# Reading a minibinder interface on a Streptomyces protease

An arginine stands on one strand of the nickel-type superoxide dismutase maturation protease from Streptomyces, bringing a positive charge to a site rich in leucine, isoleucine and valine. This protease is the target for a 67-residue minibinder.

Target sequence: MTDQGREPKVPLGIAEVTGTSMVPTLLHGDQLLVHYGTELRAGDVAVLRHPLQQDLLIVKRLIELREGGWWVLGDNPDDEVVDSRAFGTVPCELVLGRVRGRYRPLTRGRQRSLGVLLSWVVSAVRPVFADRSVSRRLRAR

Starting binder: MSESMISKTYPIEAEKIENGYTFRFQGVYLVVEYEDGKPVLKSAKVEKKEEKGDLLMLKKLILLELN

This is the structural model for those sequences.
């Protein structure tokens, strides 16, 4: 609850990802910059409460707004992804924030060569872009 | 593990200032001000080393977000 009549805080946070339903966009271990309470559009990646288990936070791509809420899908093409195909629409009040970027830490135990370090520096931080083409590919299935 | 879950969340304390923003996260403090409409990092420091915040990570993510 923000203070009424005062300049609102910027509601940002860091969220840690587990699991694979957003591969290749997000990997297990990624840390996400999340902008909570912002405007949401089709194609955005968002953090949301699972509609059937609302103490559970998940991350999915917003596909389209339907009656009853957002239709959401995982980016991973595997048939094992649990998303709106399994649990239906997500009421808008359960979609908490937009993912703007991700940080991918260097994996512990990986051999440290100059090539590995240079690759990591280039790719450790990336924006997470909206992608409306995902709905067309997933719907053709 | 087919479900991508969020295992933990951490707030970033963000405050608007006259010409930009300040950010605090796990003992890391940033000041960003706009110059010619572009965000410029004016200060970046570790205020509380015991909180072990990642200065580089926060700097890069915030500048990405503000661009």
């Amino acid at each position: 609850m923000t203070d009424q009549g005062r300049e609102p805080k910027v509601p940002l946070g860091i969220a840690e990802v587990t699991g694979t339903s957003m591969v290749p966009t997000l990997l297990h271990g990624d840390q996400l910059l999340v902008h909570y309470g912002t405007e949401l559009r089709a194609g955005d990646v968002a953090v949301l409460r699972h509609p059937l288990q609302q103490d559970l936070l998940i991350v999915k791509r917003l596909i389209e707004l339907r009656e009853g809420g957002w239709w959401v899908l995982g980016d991973n093409p595997d048939d094992e992804v649990v998303d709106s195909r399994a649990f239906g629409t997500v009421p808008c009040e359960l979609v908490l924030g937009r993912v703007r970027g991700r940080y991918r830490p260097l994996t512990r135990g990986r051999q440290r060569s100059l090539g590995v370090l240079l690759s990591w520096v280039v790719s450790a931080v990336r924006p997470v872009f909206a992608d409306r083409s995902v709905s067309r590919r997933l719907r053709a299935r | 593990m087919s479900e991508s879950m969020i295992s933990k969340t951490y707030p970033i304390e963000a405050e608007k200032i006259e010409n930009g923003y300040t950010f605090r996260f796990q003992g890391v403090y940033l000041v960003v001000e706009y110059e010619d409409g572009k965000p410029v990092l004016k200060s970046a420091k570790v205020e509380k080393k015991e909180e072990k915040g990642d200065l580089l990570m926060l700097k890069k993510l915030i500048l990405l977000e503000l661009n």

All the structures here are computed, and every shift in binding is a prediction, with no measurement behind it. The binder pairs its first strand with target strands and lays a helix against the surface around target Arg100. Edits always refer to the binder, and each variant is made from and compared with the template, the best design so far.

## The first strand and the helix

What happens with Ile6→Glu + Met57→Phe? The model predicts a large loss and cannot place the binder reliably. Ile6, on the first strand, normally nestles among target Ala15, Val17, Val47, Leu57 and Val59, while Met57, on the helix, rests on target Tyr103. Burying a charge in that nonpolar pocket is probably costly, although either edit could be responsible.

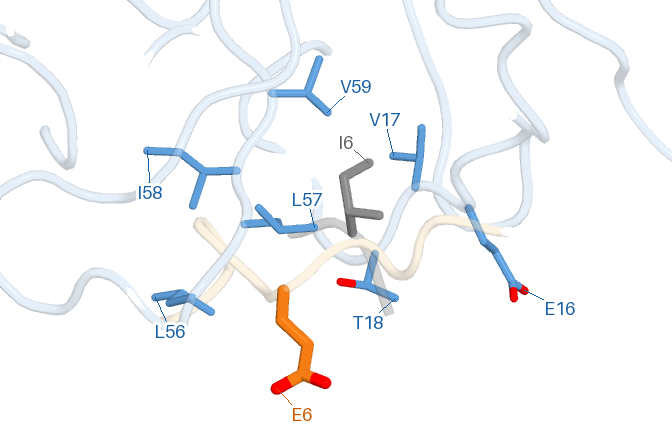
Ile6→Glu near target Val17, Leu57 and Val59, with the old side chain gray, the new one orange and target residues blue. Throughout, dashed lines are the polar contacts of just the one model drawn; a bond that most other predictions lack is treated as absent in the text.

How does Tyr10→Arg + Ala14→Leu fare? The pair is predicted to be neutral, so the template stays. Arg10 keeps the first strand's backbone hydrogen bond to target Ile14 but gives up tyrosine's side-chain contacts with target Ile14 and Glu16. On the second strand, Leu14 touches target Pro8 where alanine touched Val10. Gains and losses may cancel.

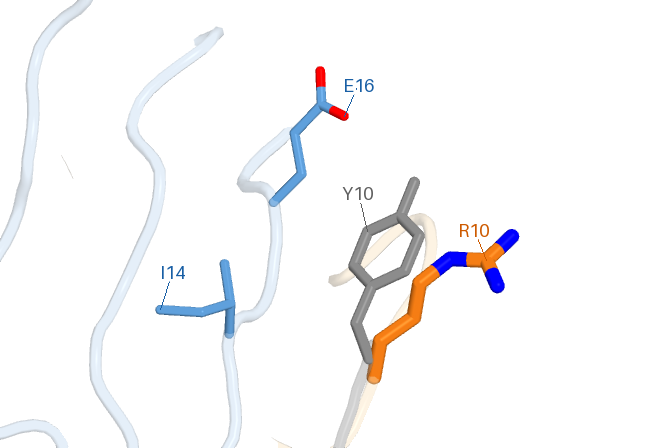
Tyr10→Arg beside target Ile14 and Glu16.

What about Met57→Glu alone? It is expected to reduce affinity sharply, and no dependable pose emerges. Methionine offers a flexible, nonpolar surface to the ring of target Tyr103, which a charged glutamate probably cannot replace.

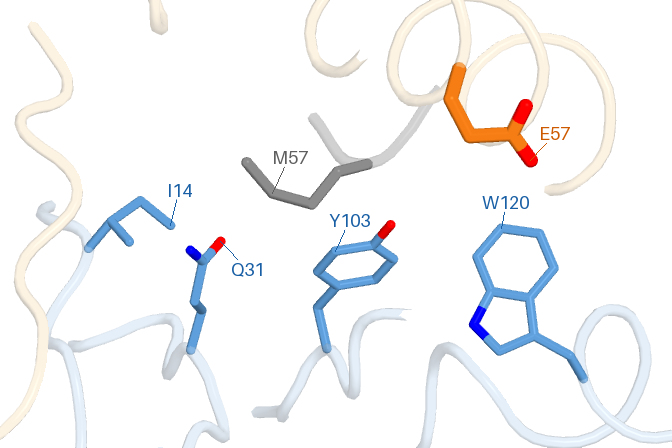
Met57→Glu, overlaid on the earlier design's pose, with target Ile14, Gln31, Tyr103 and Trp120.

Where does Met5→Ser + Glu65→Ser lead? This variant is expected to be a weaker binder. On the first strand, Ser5 adds hydrogen bonding to target Thr18 but loses methionine's contact with target Leu56. On the helix, Ser65 still touches target Leu33 and Arg100, but a backbone hydrogen bond replaces the salt bridge to that arginine. The new bonds apparently do not repay what the longer side chains supplied.

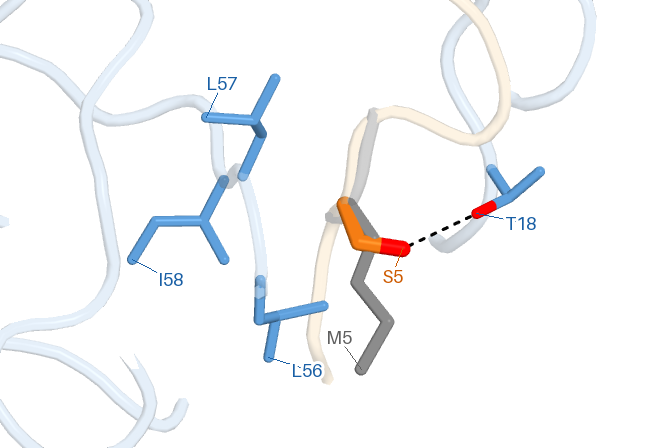
Met5→Ser with target Thr18, Leu56, Leu57 and Ile58.

## The pocket and its neighbors

What follows from Ile6→Leu + Leu61→Val? The variant is far less likely to bind, by the model, and its position on the target is uncertain. Both edits preserve nonpolar character but alter shape, one in the pocket around Ile6 and the other where the helix's Leu61 meets target Leu33, Gly101, Arg102 and Val125. Their effects cannot be separated here.

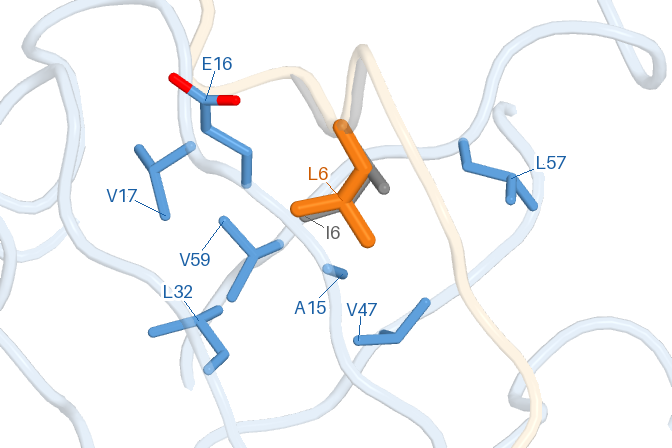
Ile6→Leu among target Ala15, Val17, Val47, Leu57 and Val59.

And Ile6→Leu by itself? It too is predicted to be strongly deleterious, again with no trustworthy pose. This edit could therefore account for the previous result without Leu61→Val. Leucine has the same atoms as isoleucine but branches farther from the backbone, so the pocket seems to select for shape as well as hydrophobicity.

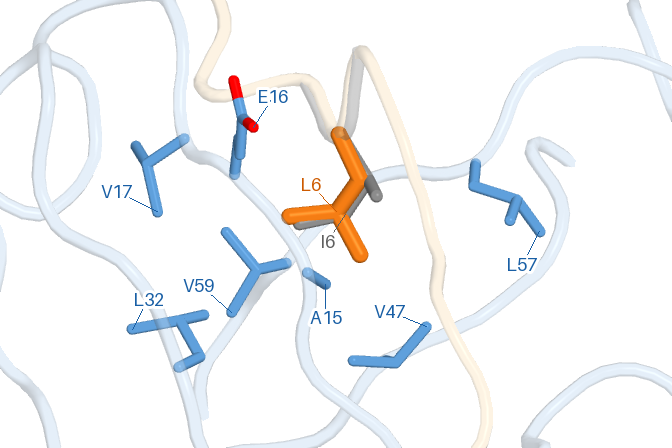
Ile6→Leu alone, with target Ala15, Val17, Leu32, Val47, Leu57 and Val59.

What does Ser4→His + Met57→Phe do? A large loss is predicted, with the binding arrangement unresolved. Ser4, in the loop before the first strand, hydrogen-bonds to the backbone of target Thr20, Ser21 and Met22. A histidine ring may not fit where that small hydroxyl does, but phenylalanine against target Tyr103 could also be at fault.

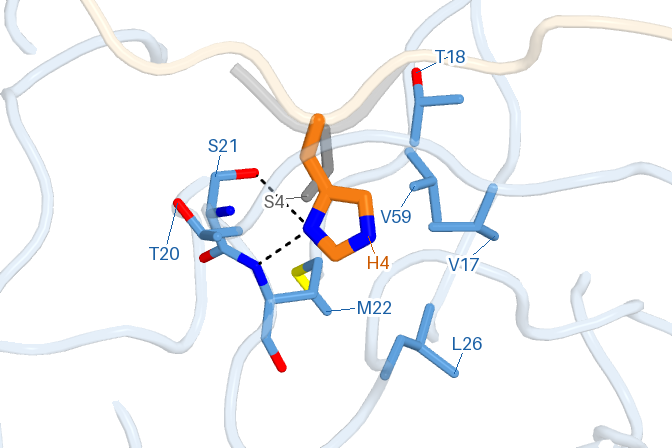
Ser4→His near target Thr20, Ser21, Met22 and Val59.

How does the model judge Tyr10→Phe? It expects the edit to reduce affinity. The backbone bond to target Ile14 survives, but the hydroxyl's bond to target Glu16 and the ring's packing against Ile14 both go. Tyrosine's polar tip may help seat the ring. It is evidently not indispensable, since the variant containing Arg10 and Leu14 holds level without it.

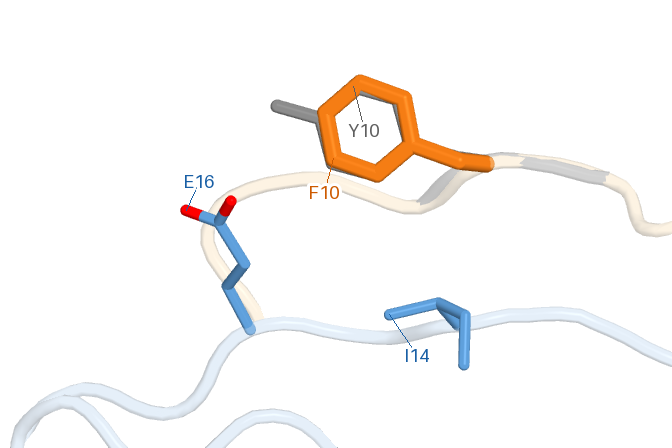
Tyr10→Phe beside target Ile14 and Glu16.

What comes of Lys8→Phe? Binding is predicted to weaken greatly, and the model finds no convincing placement. Lys8 pairs with target Glu16 through the backbone, which phenylalanine could also do, so the contacts do not explain the result. Losing a positive charge near that glutamate is one possibility.

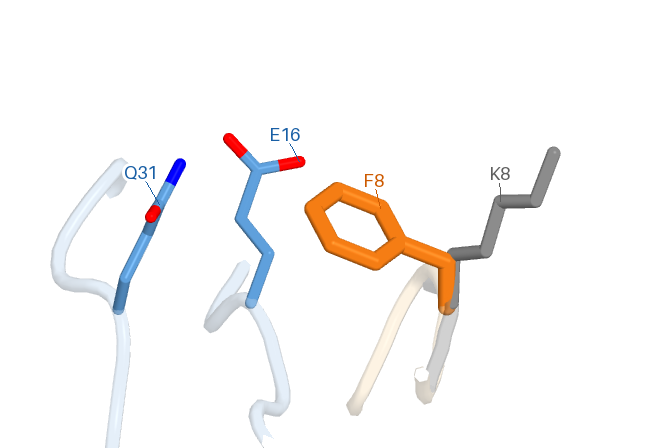
Lys8→Phe with target Glu16 and Gln31.

## The face of the helix

What is the effect of Leu64→Lys? This is expected to be a much weaker binder, with no well-defined pose. Leu64 lies against the nonpolar ring of target Pro127. Lysine brings a positive charge to that spot, close to target Arg100 and Arg126, and repulsion may add to the cost of poorer packing.

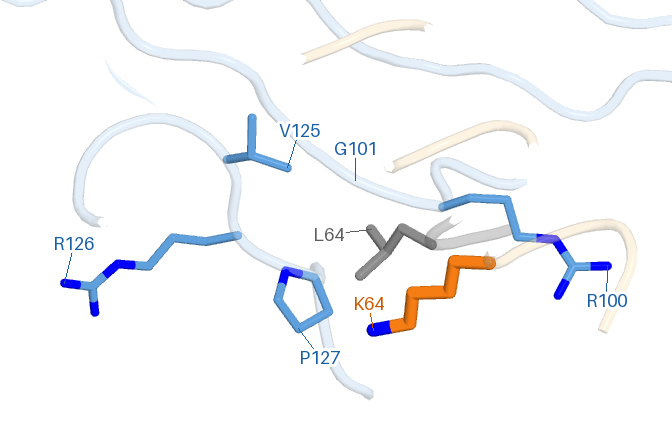
Leu64→Lys near target Arg100, Arg126 and Pro127.

How does Lys8→Ala + Leu61→Ile turn out? The pair is predicted to be strongly deleterious. Ala8 keeps its backbone bond to target Glu16 and now packs against it. Ile61 retains target Leu33 and Val125 but trades Gly101 and Arg102 for Tyr103. The missing lysine charge or the altered helix packing might be responsible, and the contacts do not settle which.

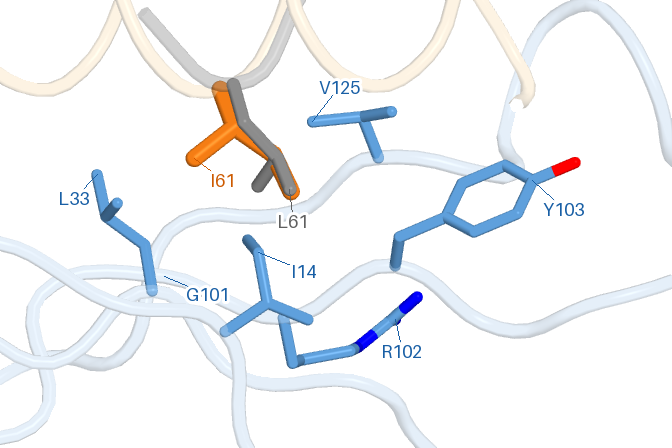
Leu61→Ile with target Leu33, Gly101, Arg102, Tyr103 and Val125.

What does Met1→His + Leu64→Met bring? It is expected to enhance affinity and becomes the template. Met64 keeps target Pro127 and also reaches Val125 and Arg126. At the chain's tip, His1 only grazes target Thr20 and Asp79, giving up methionine's packing on Gly19, while binder Ser2 gains a backbone bond to target Thr20. Either the longer reach on the helix or the resettled loop could supply the benefit.

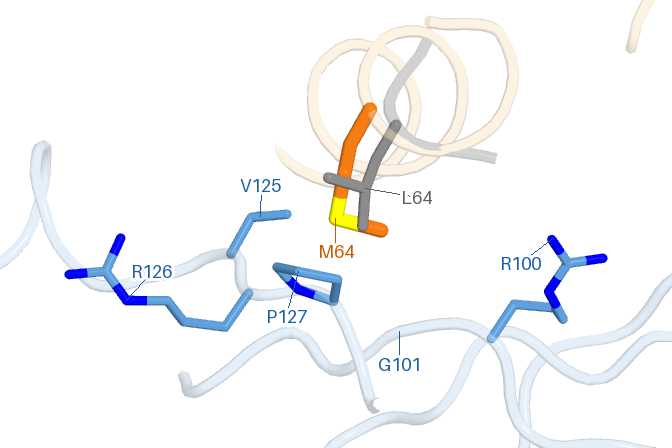
Leu64→Met with target Val125, Arg126 and Pro127.

What about Leu61→Gln on this template? The model predicts a large loss and cannot settle on a pose. Here Leu61 sits among target Leu33, Arg102, Tyr103 and Val125. Glutamine is of similar size, but its amide would probably be shielded from water without suitable hydrogen-bond partners.

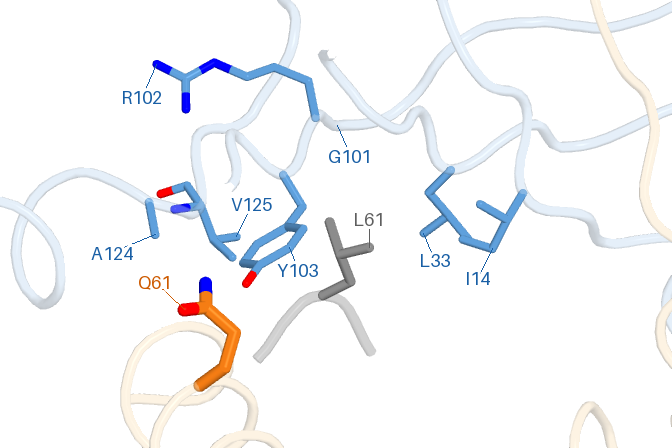
Leu61→Gln, overlaid on the earlier design's pose, with target Leu33, Arg102, Tyr103 and Val125.

## Strand pairing and the rim of the site

What happens with Met5→Glu + Ser7→Ile? The variant is less likely to bind, by the model. Glu5 leaves target Thr18 and Leu56 for Ser21 and a salt bridge with target Lys60. Ile7 loses serine's backbone bond to target Glu16 and takes up much of the pocket associated with binder Ile6. The strand appears to slip by one residue, and the new contacts seem not to make up for the disturbed pairing and the bonds lost by binder Ser2 and Ser4.

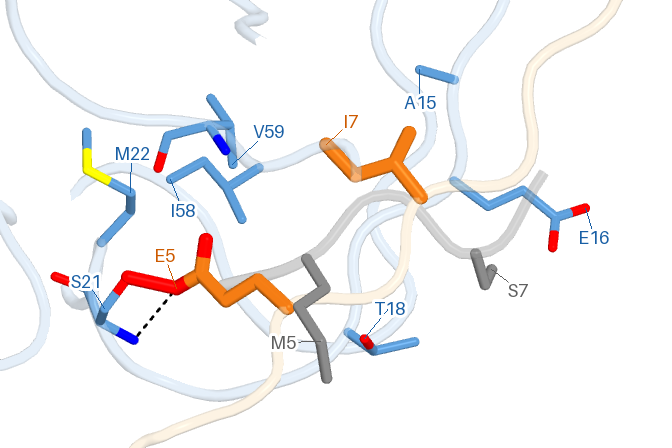
Met5→Glu + Ser7→Ile with target Ala15, Glu16, Thr18, Ser21 and Val59.

Where does Glu15→Phe + Glu65→Arg leave the design? Affinity is expected to fall steeply, and the predicted pose is unreliable. Glu15, on the second strand, only brushes target Pro8 and Lys9, whereas Glu65 forms the salt bridge with target Arg100. Setting arginine against arginine is a plausible cause, though neither edit is tested alone.

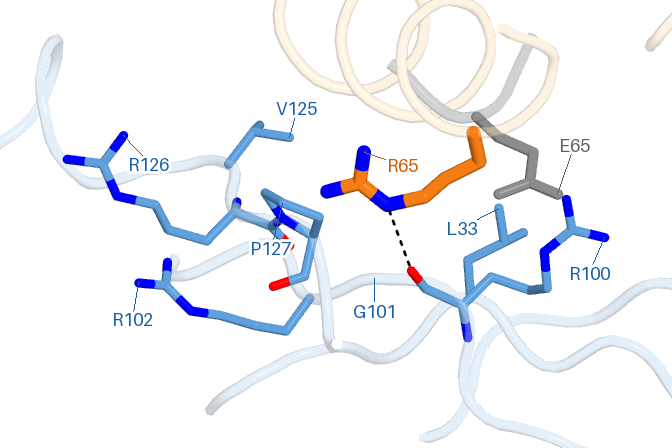
Glu65→Arg near target Leu33, Arg100 and Arg102.

How does Glu65→Phe compare? It is predicted to be beneficial and is carried into the template. The salt bridge disappears, but the ring keeps contact with target Leu33 and Arg100 and extends to Leu12 and His35. Binder Met64 also shifts from target Val125 and Arg126 toward Gly101. Covering more of this surface seems to be worth more than an exposed charge pair.

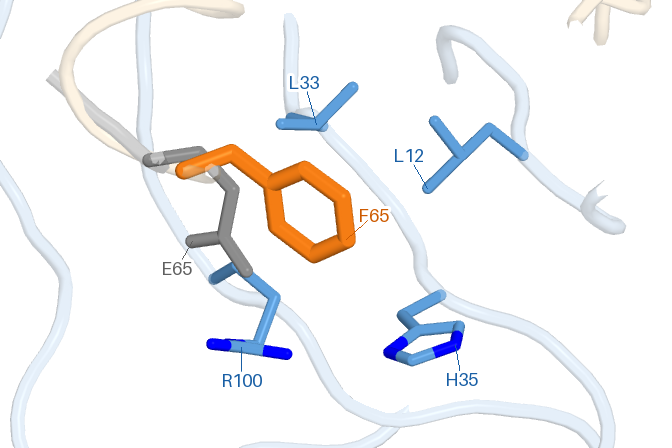
Glu65→Phe among target Leu12, Leu33, His35 and Arg100.

What does Lys60→Ile do? The prediction is a large loss. Both side chains lie against target Val125 from the helix, but only lysine can also hydrogen-bond to the backbone of target Val121. That bond may anchor this edge of the interface, and a branched isoleucine is also less suited to a helix.

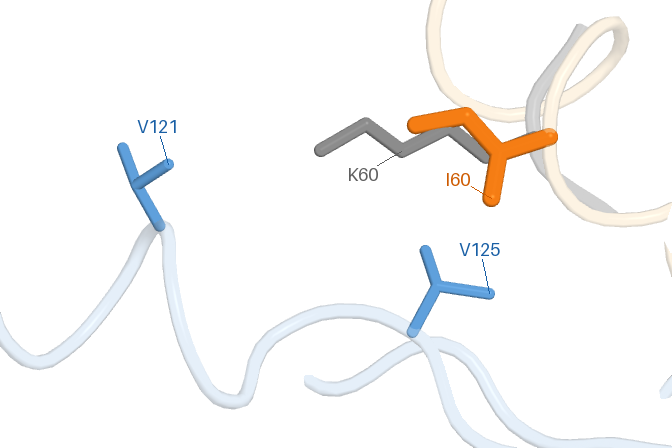
Lys60→Ile beside target Val121 and Val125.

And Met5→Gln? The model expects essentially unchanged affinity, so Met5 stays. Glutamine preserves both the backbone bond to target Thr18 and the packing on target Leu56. The serine and glutamate variants, each with a second edit, lose that packing, which suggests that a long, uncharged side chain serves here even if it is polar.

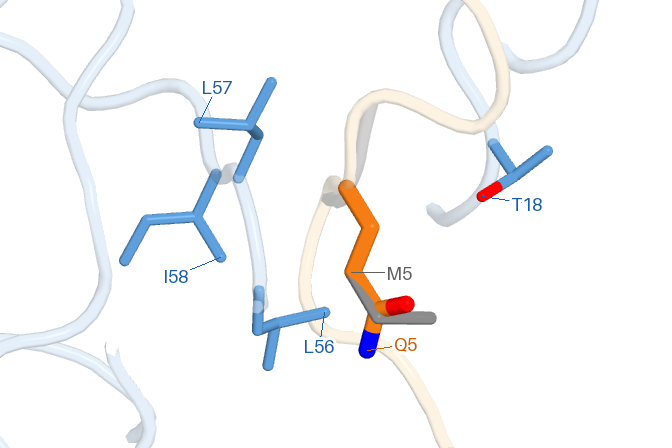
Met5→Gln with target Thr18 and Leu56.

What difference does His1→Lys make? It is predicted to be neutral and is not kept. Histidine makes only glancing contact with target Asp79, while lysine rests on target Val82 and binder Ser2 picks up hydrogen bonds to target Thr20 and Glu80. The chain's tip seems able to rearrange with little consequence.

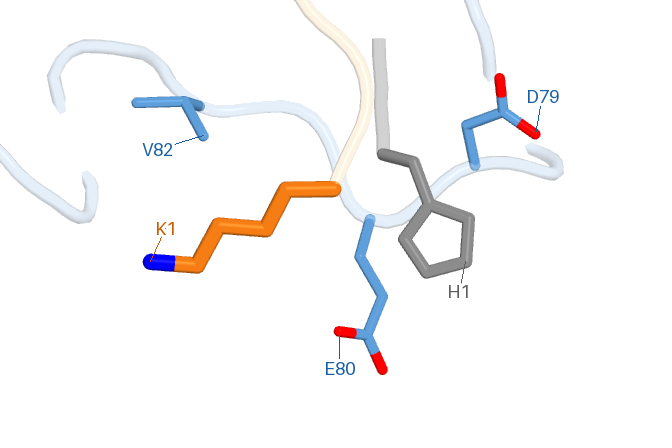
His1→Lys near target Asp79, Glu80 and Val82.

## What the target wants

The best design carries Met1→His + Leu64→Met + Glu65→Phe. It is expected to be a much stronger binder than the starting design, and its modelled interface is confident.

Final binder: HSESMISKTYPIEAEKIENGYTFRFQGVYLVVEYEDGKPVLKSAKVEKKEEKGDLLMLKKLILMFLN

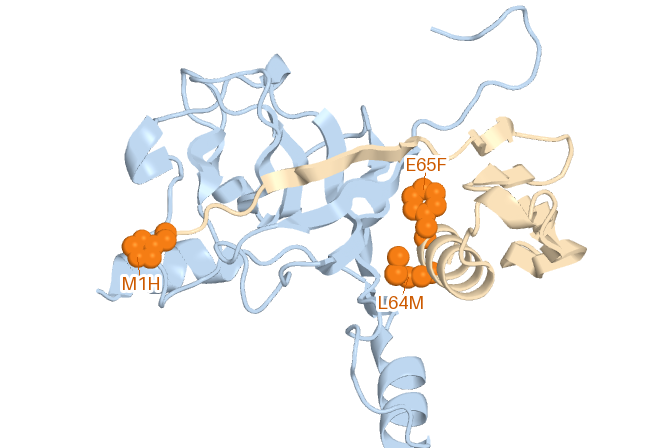
The final complex, with the target pale blue, the binder pale orange and side chains that differ from the start as orange spheres.

The predictions favor a first strand held in register along target Ile14 to Thr18, with binder Ile6 filling the pocket by target Val47, Leu57 and Val59. Around it, they favor a long, uncharged residue at binder position 5, lysine at 8, and tyrosine over phenylalanine at 10. Ser4 is worth keeping for its hydrogen bonds to the target loop, though it is never changed alone. Position 1 appears tolerant.

On the binder's helix, the predictions favor nonpolar side chains: Met57 against target Tyr103, Leu61 between target Leu33 and Val125, Met64 on target Pro127, and an aromatic Phe65 spanning target Leu12, Leu33, His35 and Arg100. At the edge, they favor Lys60, whose polar tip reaches the target backbone.

They argue against even a change of branching at binder position 6, glutamate at 57, glutamine at 61, isoleucine at 60 and lysine at 64. With less certainty, they also discourage arginine at 65 and a hydrophobic residue at 7 that could pull the strand out of register.